# Designing a helical minibinder for a Bacteroidota response regulator domain

How can a small protein cover a greasy surface with charged groups all around it? This site, on a response regulatory domain-containing protein from Bacteroidota, mixes aromatic and aliphatic side chains with acids and bases. Burying the nonpolar groups pays, but stripping water from a charge is costly unless a partner replaces it.

Target sequence: MTKLFKFFLAICLIKKKIEMNIINNKLDKIDKTILIVDDNPDYLKEMEEVVGSFGFKTIIANGQKKAEEILEHTKPDLAIYDLVMEKDDSGFILSYRTKKKYPNLPIIMISAVTSKRGMTFSLDTKLEKQWIKADVFLPKGIRYDQLHREIEKLLKM

Starting binder: SMLRHAKRILRRVKRFLKRTNDKSNRPFLRRAIRIAKRVIKAIKTKGEESDRAQSLMAYPMYLLKVYKRVNGIDDDDDDDDD

Modelled complex:
Amino acid sequence: MTKLFKFFLAICLIKKKIEMNIINNKLDKIDKTILIVDDNPDYLKEMEEVVGSFGFKTIIANGQKKAEEILEHTKPDLAIYDLVMEKDDSGFILSYRTKKKYPNLPIIMISAVTSKRGMTFSLDTKLEKQWIKADVFLPKGIRYDQLHREIEKLLKM
Amino acid sequence: SMLRHAKRILRRVKRFLKRTNDKSNRPFLRRAIRIAKRVIKAIKTKGEESDRAQSLMAYPMYLLKVYKRVNGIDDDDDDDDD
């Protein structure tokens, strides 16, 4: 390796460090709390780290029962629920109960059902809005930059 | 009514299961049938205003919407009257 190549590598590393410092400073100014609920502990840890990297405070719950206990005393700014948890209807039950207590709390439902297809959608019809108590449905395999944009959109940022 | 809409979803999903040539659709459609039947049972036993029926109704609506969008089905088969 030439001296010039080692010099370019050092500049690239410094540039990356500077970019991370700028991102970290912007993240320290966000005062929003995201509730994340899933019964898979590895996924919870991954999502806590990812959503935290967006600059949000996070609260995690390992299932519907724990999430309901948290919601008794804490109102997050947004919630992310796995569709299937303890039971195959747990996400929908939690989402209904959350909206009943906090009607304007944005809810993202995450589902492995659409992970292979990368599908997202929101509610389109009057019947869907009447009976579906979640705002956006995302696949578990969603790109994290897209997840970040969906969270910011629902928080009106 | 919620019962009429849940029964309609069940009929549509059963029809899709009968017609699909893609074997990968069948587990999904069978799940949708099972969930729609569960919702119908909740409505009949607990009433459509019950927390159980109200919270469950979203599930078969979600599954039908996913199936249609994955498979490029854009039908307005809104048979509002049975």

All structures here are models, and computation, not experiment, decides whether a change helps, harms or preserves binding.

The binder has three helices, with helix 3 lying across the site. Residues mentioned up to number 82 are the binder's, and those from 83 onward are the target's. Each candidate is built from, and compared with, the best design so far, called the incumbent.

## Val113 and the Trp131 patch

The first candidate carries F28L in helix 2, and predicted binding is essentially unchanged. Phe28 rests against target Val113, whereas leucine only grazes it, and Arg38 loses its salt bridge to Asp88. Neither contact seems decisive here. The starting design remains the incumbent.

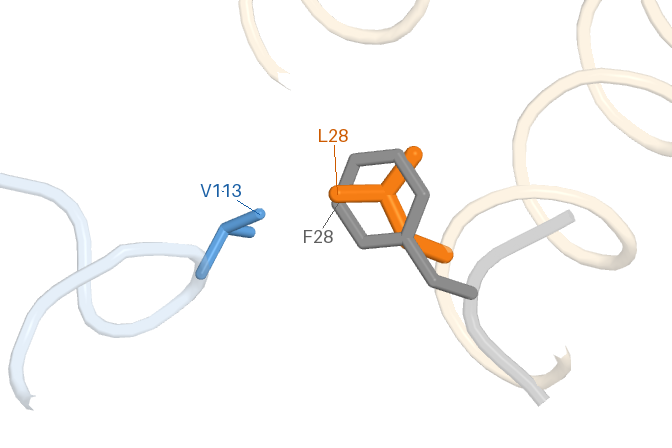
F28L beside target Val113, with the old side chain gray, the new one orange and target residues blue. These views use one predicted model apiece and draw its polar contacts as dashes; a bond that most other predictions lack is treated as absent in the text.

Together, H5D, M61L and V70L are predicted to boost binding. In helix 1, Asp5 stays against Leu127 and hydrogen-bonds to Trp131, where histidine simply packed. In helix 3, Leu61 keeps methionine's nonpolar partners, Leu127, Trp131 and Ile132, while leaving Glu128, and Leu70 touches Arg117 and Met119 as valine did. Asp51 also gains a salt bridge to Arg97. The credit cannot be divided, and all three substitutions enter the incumbent.

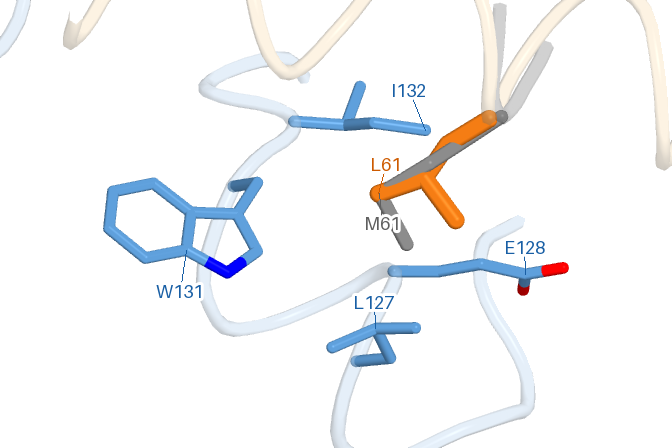
M61L among target Leu127, Glu128, Trp131 and Ile132.

With M2S, L56Y and L61E, predicted affinity falls sharply. No reliable bound arrangement emerges, so only the old contacts offer clues: Met2 leans on Trp131, Leu56 on Asp89, and Leu61 on the hydrophobic patch. Burying a carboxylate at 61 is a plausible cost, though the other substitutions may contribute. The set is dropped.

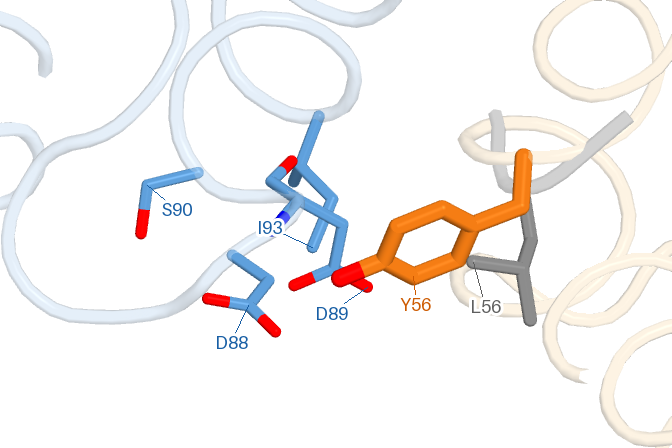
L56Y laid onto the earlier design's pose, near target Asp88, Asp89 and Ile93.

## The middle of helix 3

Combining D51P, Y59L and L61I is expected to reduce affinity. Pro51 forfeits aspartate's salt bridges to Arg97 and Lys100, and Leu59 keeps Phe92 but leaves Asp88 and Asp89. Ile61 retains leucine's partners and adds Glu128, although β-branched residues generally suit helices less well. No single cause can be assigned, and the incumbent stands.

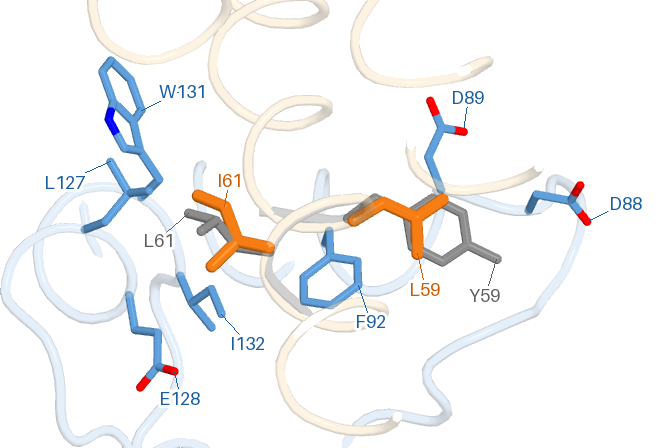
L61I and Y59L with target Asp88, Asp89, Phe92, Leu127, Trp131 and Ile132.

Computed binding goes down with M57A. Alanine still reaches target Trp131, but a methyl group presumably covers the indole less well than methionine does. Asp5 also loses its hydrogen bond to that ring. Met57 stays.

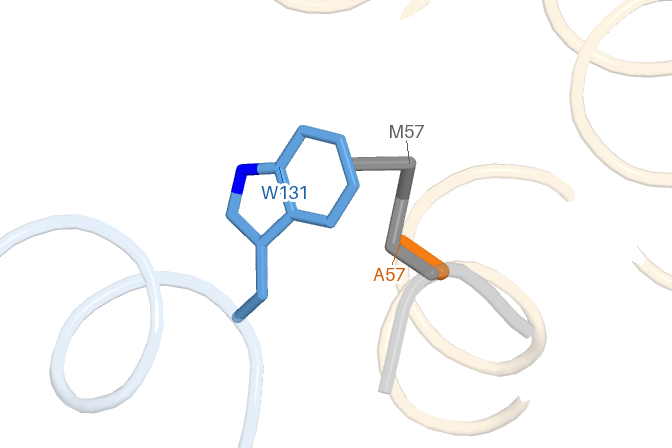
M57A against target Trp131.

A58F is predicted to diminish binding severely. Ala58 sits against target Phe92 and Ile132, and with phenylalanine the model finds no convincing way to dock. The likely reason is that this spot has room for a methyl group but not a ring, so alanine is retained.

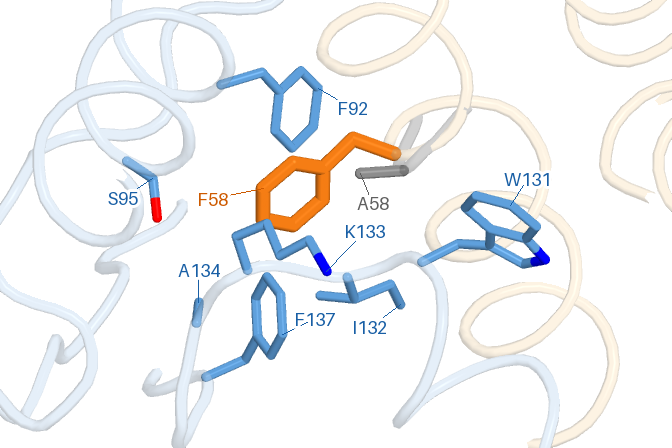
A58F amid target Phe92, Trp131, Ile132 and Phe137.

Y59F leaves predicted affinity about where it was. The ring still meets target Asp88 and Phe92, though no longer Asp89, which suggests that the tyrosine hydroxyl adds little. The incumbent keeps Tyr59.

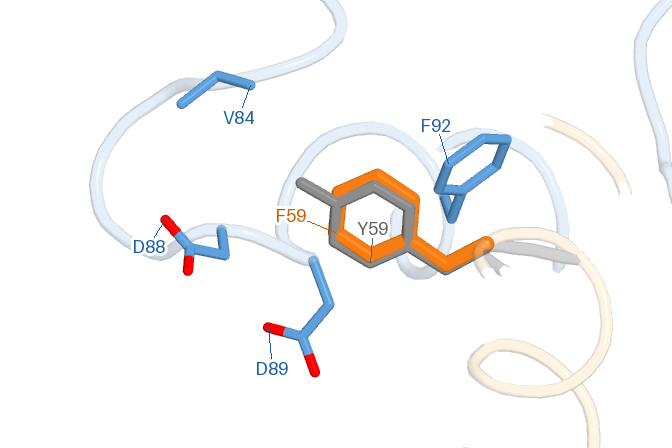
Y59F near target Asp88, Asp89 and Phe92.

Under S55E, predicted binding is reduced. Glutamate keeps serine's contacts with Ile93 and Tyr96 and forms a salt bridge to Arg97, but Asp51 loses its own bridge to that arginine and its contact with Tyr96. The new ion pair apparently just displaces an old one while crowding a largely nonpolar surface. It is not adopted.

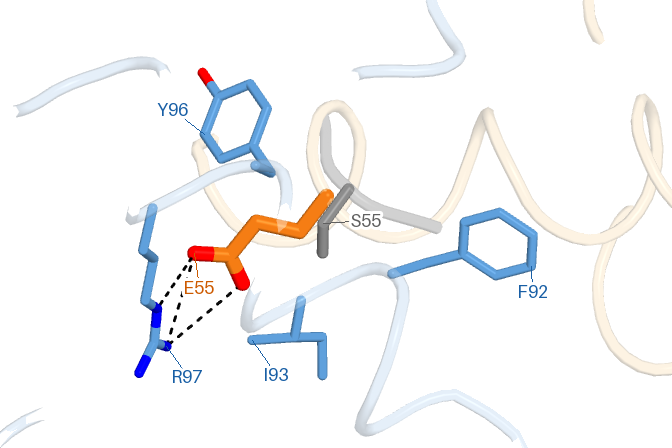
S55E with target Phe92, Ile93, Tyr96 and Arg97.

At the same position, S55G is expected to enhance affinity. Glycine only brushes Phe92, Ile93 and Tyr96, while Asp51 now also lies against Arg97. Glycine usually destabilizes helices, but read alongside the glutamate result, this suggests that having no side chain here lets helix 3 settle more comfortably. Gly55 joins the incumbent.

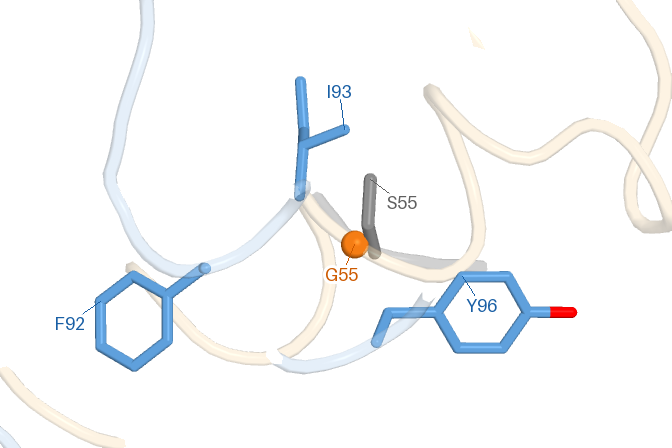
S55G facing target Phe92, Ile93 and Tyr96.

## The flanking helices and the charged rim

R31L makes no appreciable difference to computed binding. Neither arginine nor leucine at this helix 2 position holds a lasting contact with the target, so the added hydrophobicity has no evident partner. Arg31 remains.

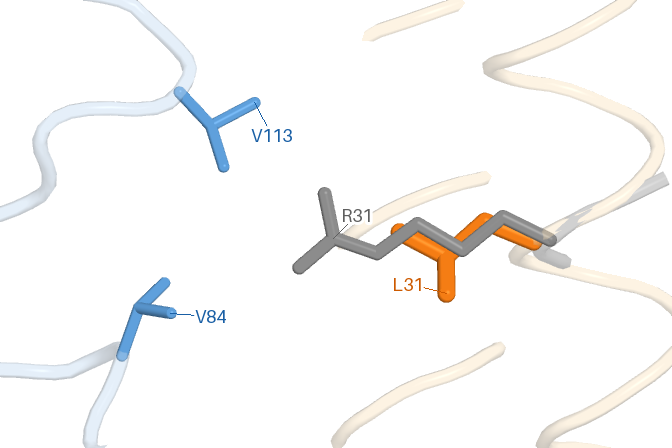
R31L with target Val84 and Val113.

Predicted affinity drops steeply for D51Y, L70M and D75N. Tyr51 lies along Tyr96, Arg97 and Lys100 but cannot form aspartate's salt bridges. Met70 keeps leucine's partners, while neighboring Arg69 loses Met119. In the tail, Asn75 removes a negative charge near Asp124 and Glu128, which ought to be welcome. The contacts do not single out a culprit, and all three are discarded.

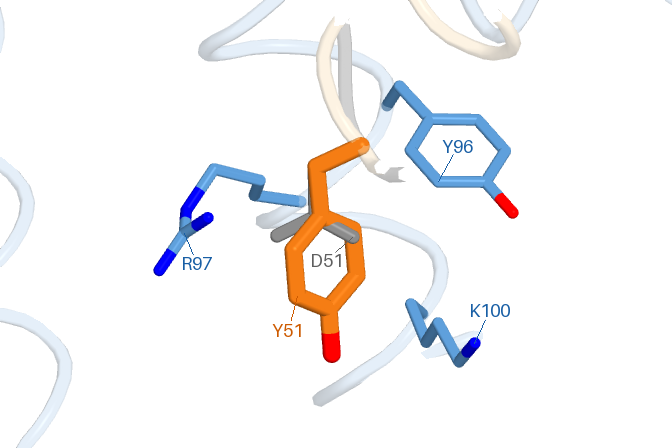
D51Y alongside target Tyr96, Arg97 and Lys100.

The candidate with R8L, I9L and Y59K is predicted to diminish binding. Positions 8 and 9 in helix 1 have no stable target contact before or after. Lys59 still touches Phe92 and pairs with Asp88, but Arg38 loses its bridge to Asp89. A charge may be a poor trade for a ring here, although effects within helix 1 cannot be excluded. The incumbent is unaltered.

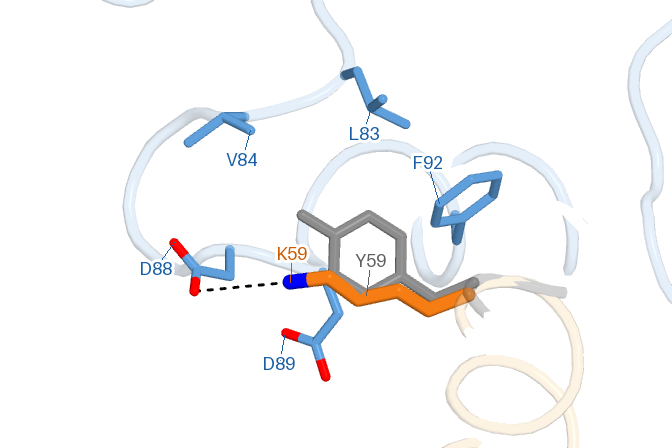
Y59K near target Leu83, Asp88, Asp89 and Phe92.

For D5S, F28D and D51P, computed binding goes down a long way. Ser5 touches Trp131 but gives up the hydrogen bond and the Leu127 contact. Asp28 loses phenylalanine's light touch on Val113, and Pro51, without the salt bridges, merely skims Tyr96. Losses at separate parts of the rim may add up, and none of these substitutions is kept.

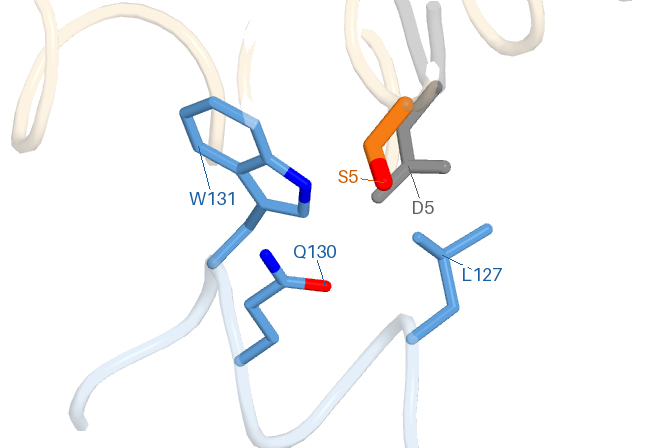
D5S beside target Leu127, Gln130 and Trp131.

Predicted affinity rises with D51P, Y59L and L63Y. Pro51 rests on Arg97 without salt bridges, and Leu59 meets Asp88, Asp89 and Phe92, where tyrosine had come to touch only Phe92. Tyr63 reaches Val113, giving a partner to a position that had no steady one.

D51P and Y59L fared worse earlier, alongside L61I and before Gly55 arrived. The new tyrosine contact is an appealing explanation, but the background differs too, so it cannot take sole credit. The Asp51 salt bridges are evidently dispensable in this setting. All three substitutions pass into the incumbent.

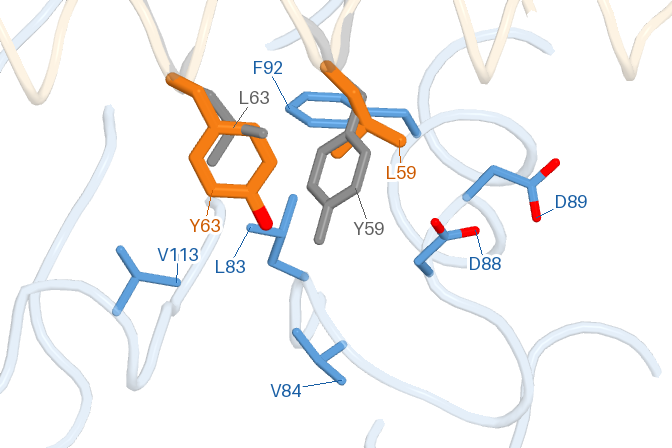
Y59L and L63Y with target Asp88, Asp89, Phe92 and Val113.

Q54M is expected to reduce affinity greatly. Methionine keeps glutamine's contact with Tyr96 and adds Trp131, while Arg38 loses its bridge to Asp88. These changes do not readily explain so large a fall, a reminder that an extra hydrophobic contact guarantees nothing. Gln54 stays.

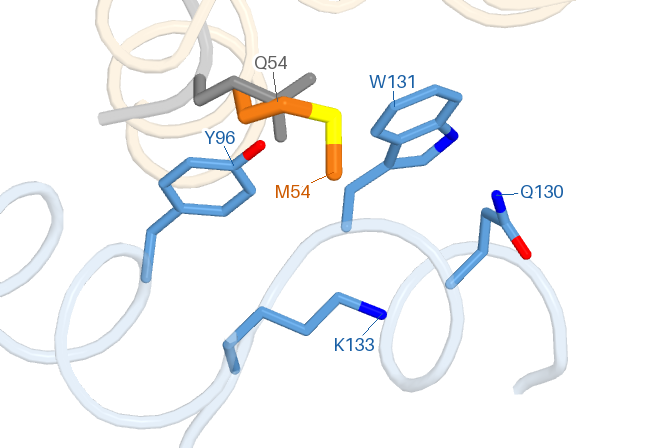
Q54M near target Tyr96, Gln130, Trp131 and Lys133.

## The Phe121 loop and the aromatic floor

With R69K, predicted binding holds steady. Both side chains lie against target Met119, probably through their aliphatic stems, so the guanidinium group seems unnecessary. The incumbent retains arginine.

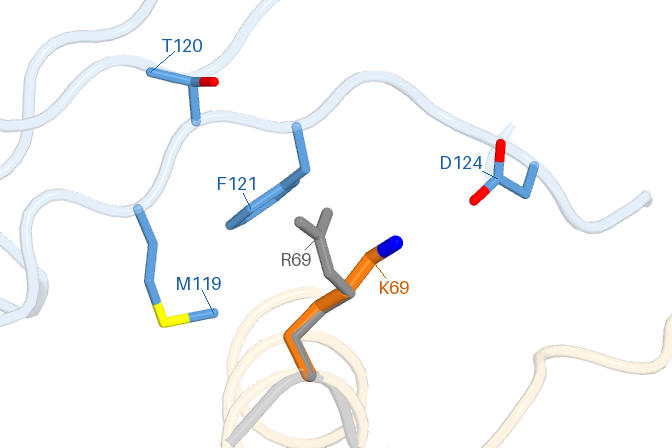
R69K by target Met119, Thr120, Phe121 and Asp124.

E48Q, Y62F and R69K together leave computed binding much the same. Loop position 48 scarcely reaches Trp131 in either form, and Lys69 adds Phe121 to its Met119 contact. Phe62 loses tyrosine's hydrogen bond to Ser111 but preserves the contacts with Leu83, Phe92, Val113, Phe121 and Phe137. The ring therefore seems to matter more than the hydroxyl. Nothing is carried forward.

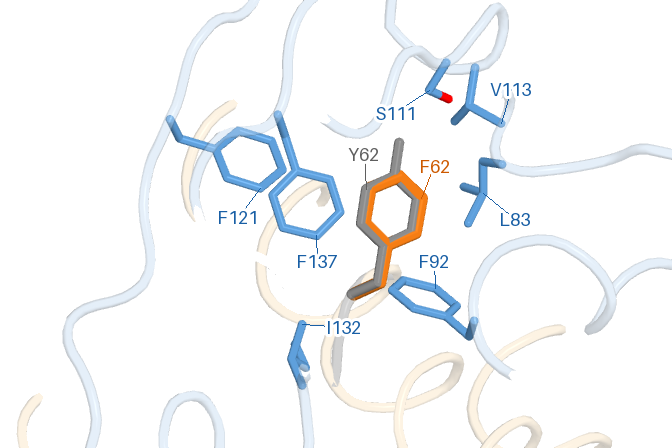
Y62F among target Leu83, Phe92, Ser111, Val113, Phe121 and Phe137.

Predicted affinity is about level after I43A. This helix 2 position makes no persistent target contact with either side chain, consistent with the lack of effect. Ile43 is left in place.

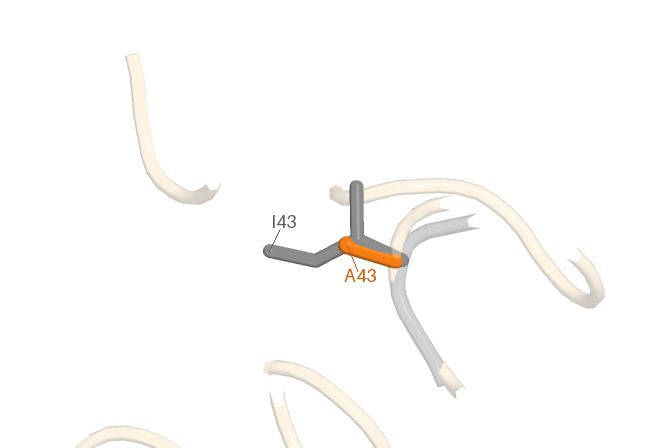
I43A, with no target residue close enough to be drawn.

R38Y, M57W and L59Y are predicted to diminish binding drastically, and no dependable complex is obtained. Tyrosine cannot reproduce Arg38's salt bridge to Asp88, and tryptophan may be too bulky for Met57's place against Trp131. Tyr59 was accommodated in earlier incumbents, though not alongside Tyr63. The cause remains unresolved, and the set is rejected.

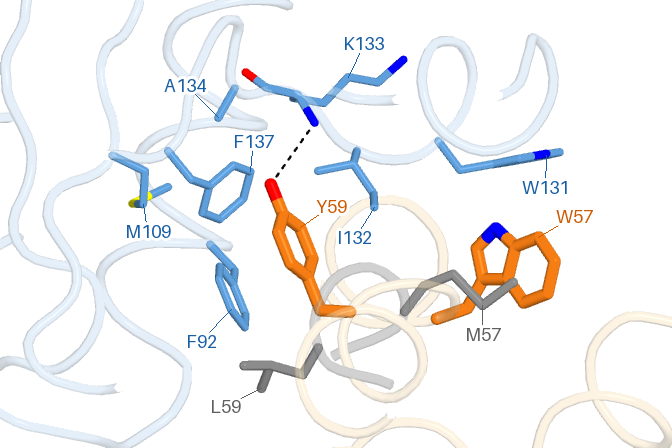
L59Y and M57W with target Phe92, Trp131, Ile132 and Phe137.

## What the site asks of a binder

The best design overall carries H5D, D51P, S55G, Y59L, M61L, L63Y and V70L. Its modelled interface is confident, and its predicted binding is greatly improved over the start.

Final binder: SMLRDAKRILRRVKRFLKRTNDKSNRPFLRRAIRIAKRVIKAIKTKGEESPRAQGLMALPLYYLKVYKRLNGIDDDDDDDDD

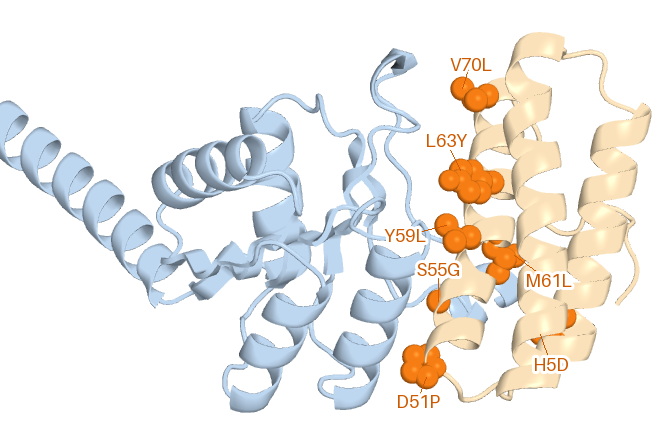
The whole final complex, with the target pale blue, the binder pale orange and side chains that differ from the start as orange spheres.

The predictions favor a helix 3 that matches side-chain size to the space available. It should stay small where it faces target Phe92 and Ile93, with glycine at 55 and alanine at 58. Methionine at 57 and leucine at 61 cover the Trp131 patch, helped by Met2 and Asp5. An aromatic ring at 62 spans Leu83, Phe92, Phe121 and Phe137. Leu59 against Phe92, Tyr63 against Val113 and Leu70 against Met119 extend the nonpolar face, although each arrived in a group.

Charges sit best around the edge, where Arg38 pairs with Asp88, Arg52 with Asp89, and Lys65 with Asp124 and Glu128. The predictions favor keeping Gln54 beside Tyr96 and accept either arginine or lysine at 69. They argue against bulk at 58, glutamate at 55, alanine at 57 and methionine at 54, and less certainly against charge at 59 or 61. On this surface, a new salt bridge or an added contact is not by itself a sign of higher predicted affinity.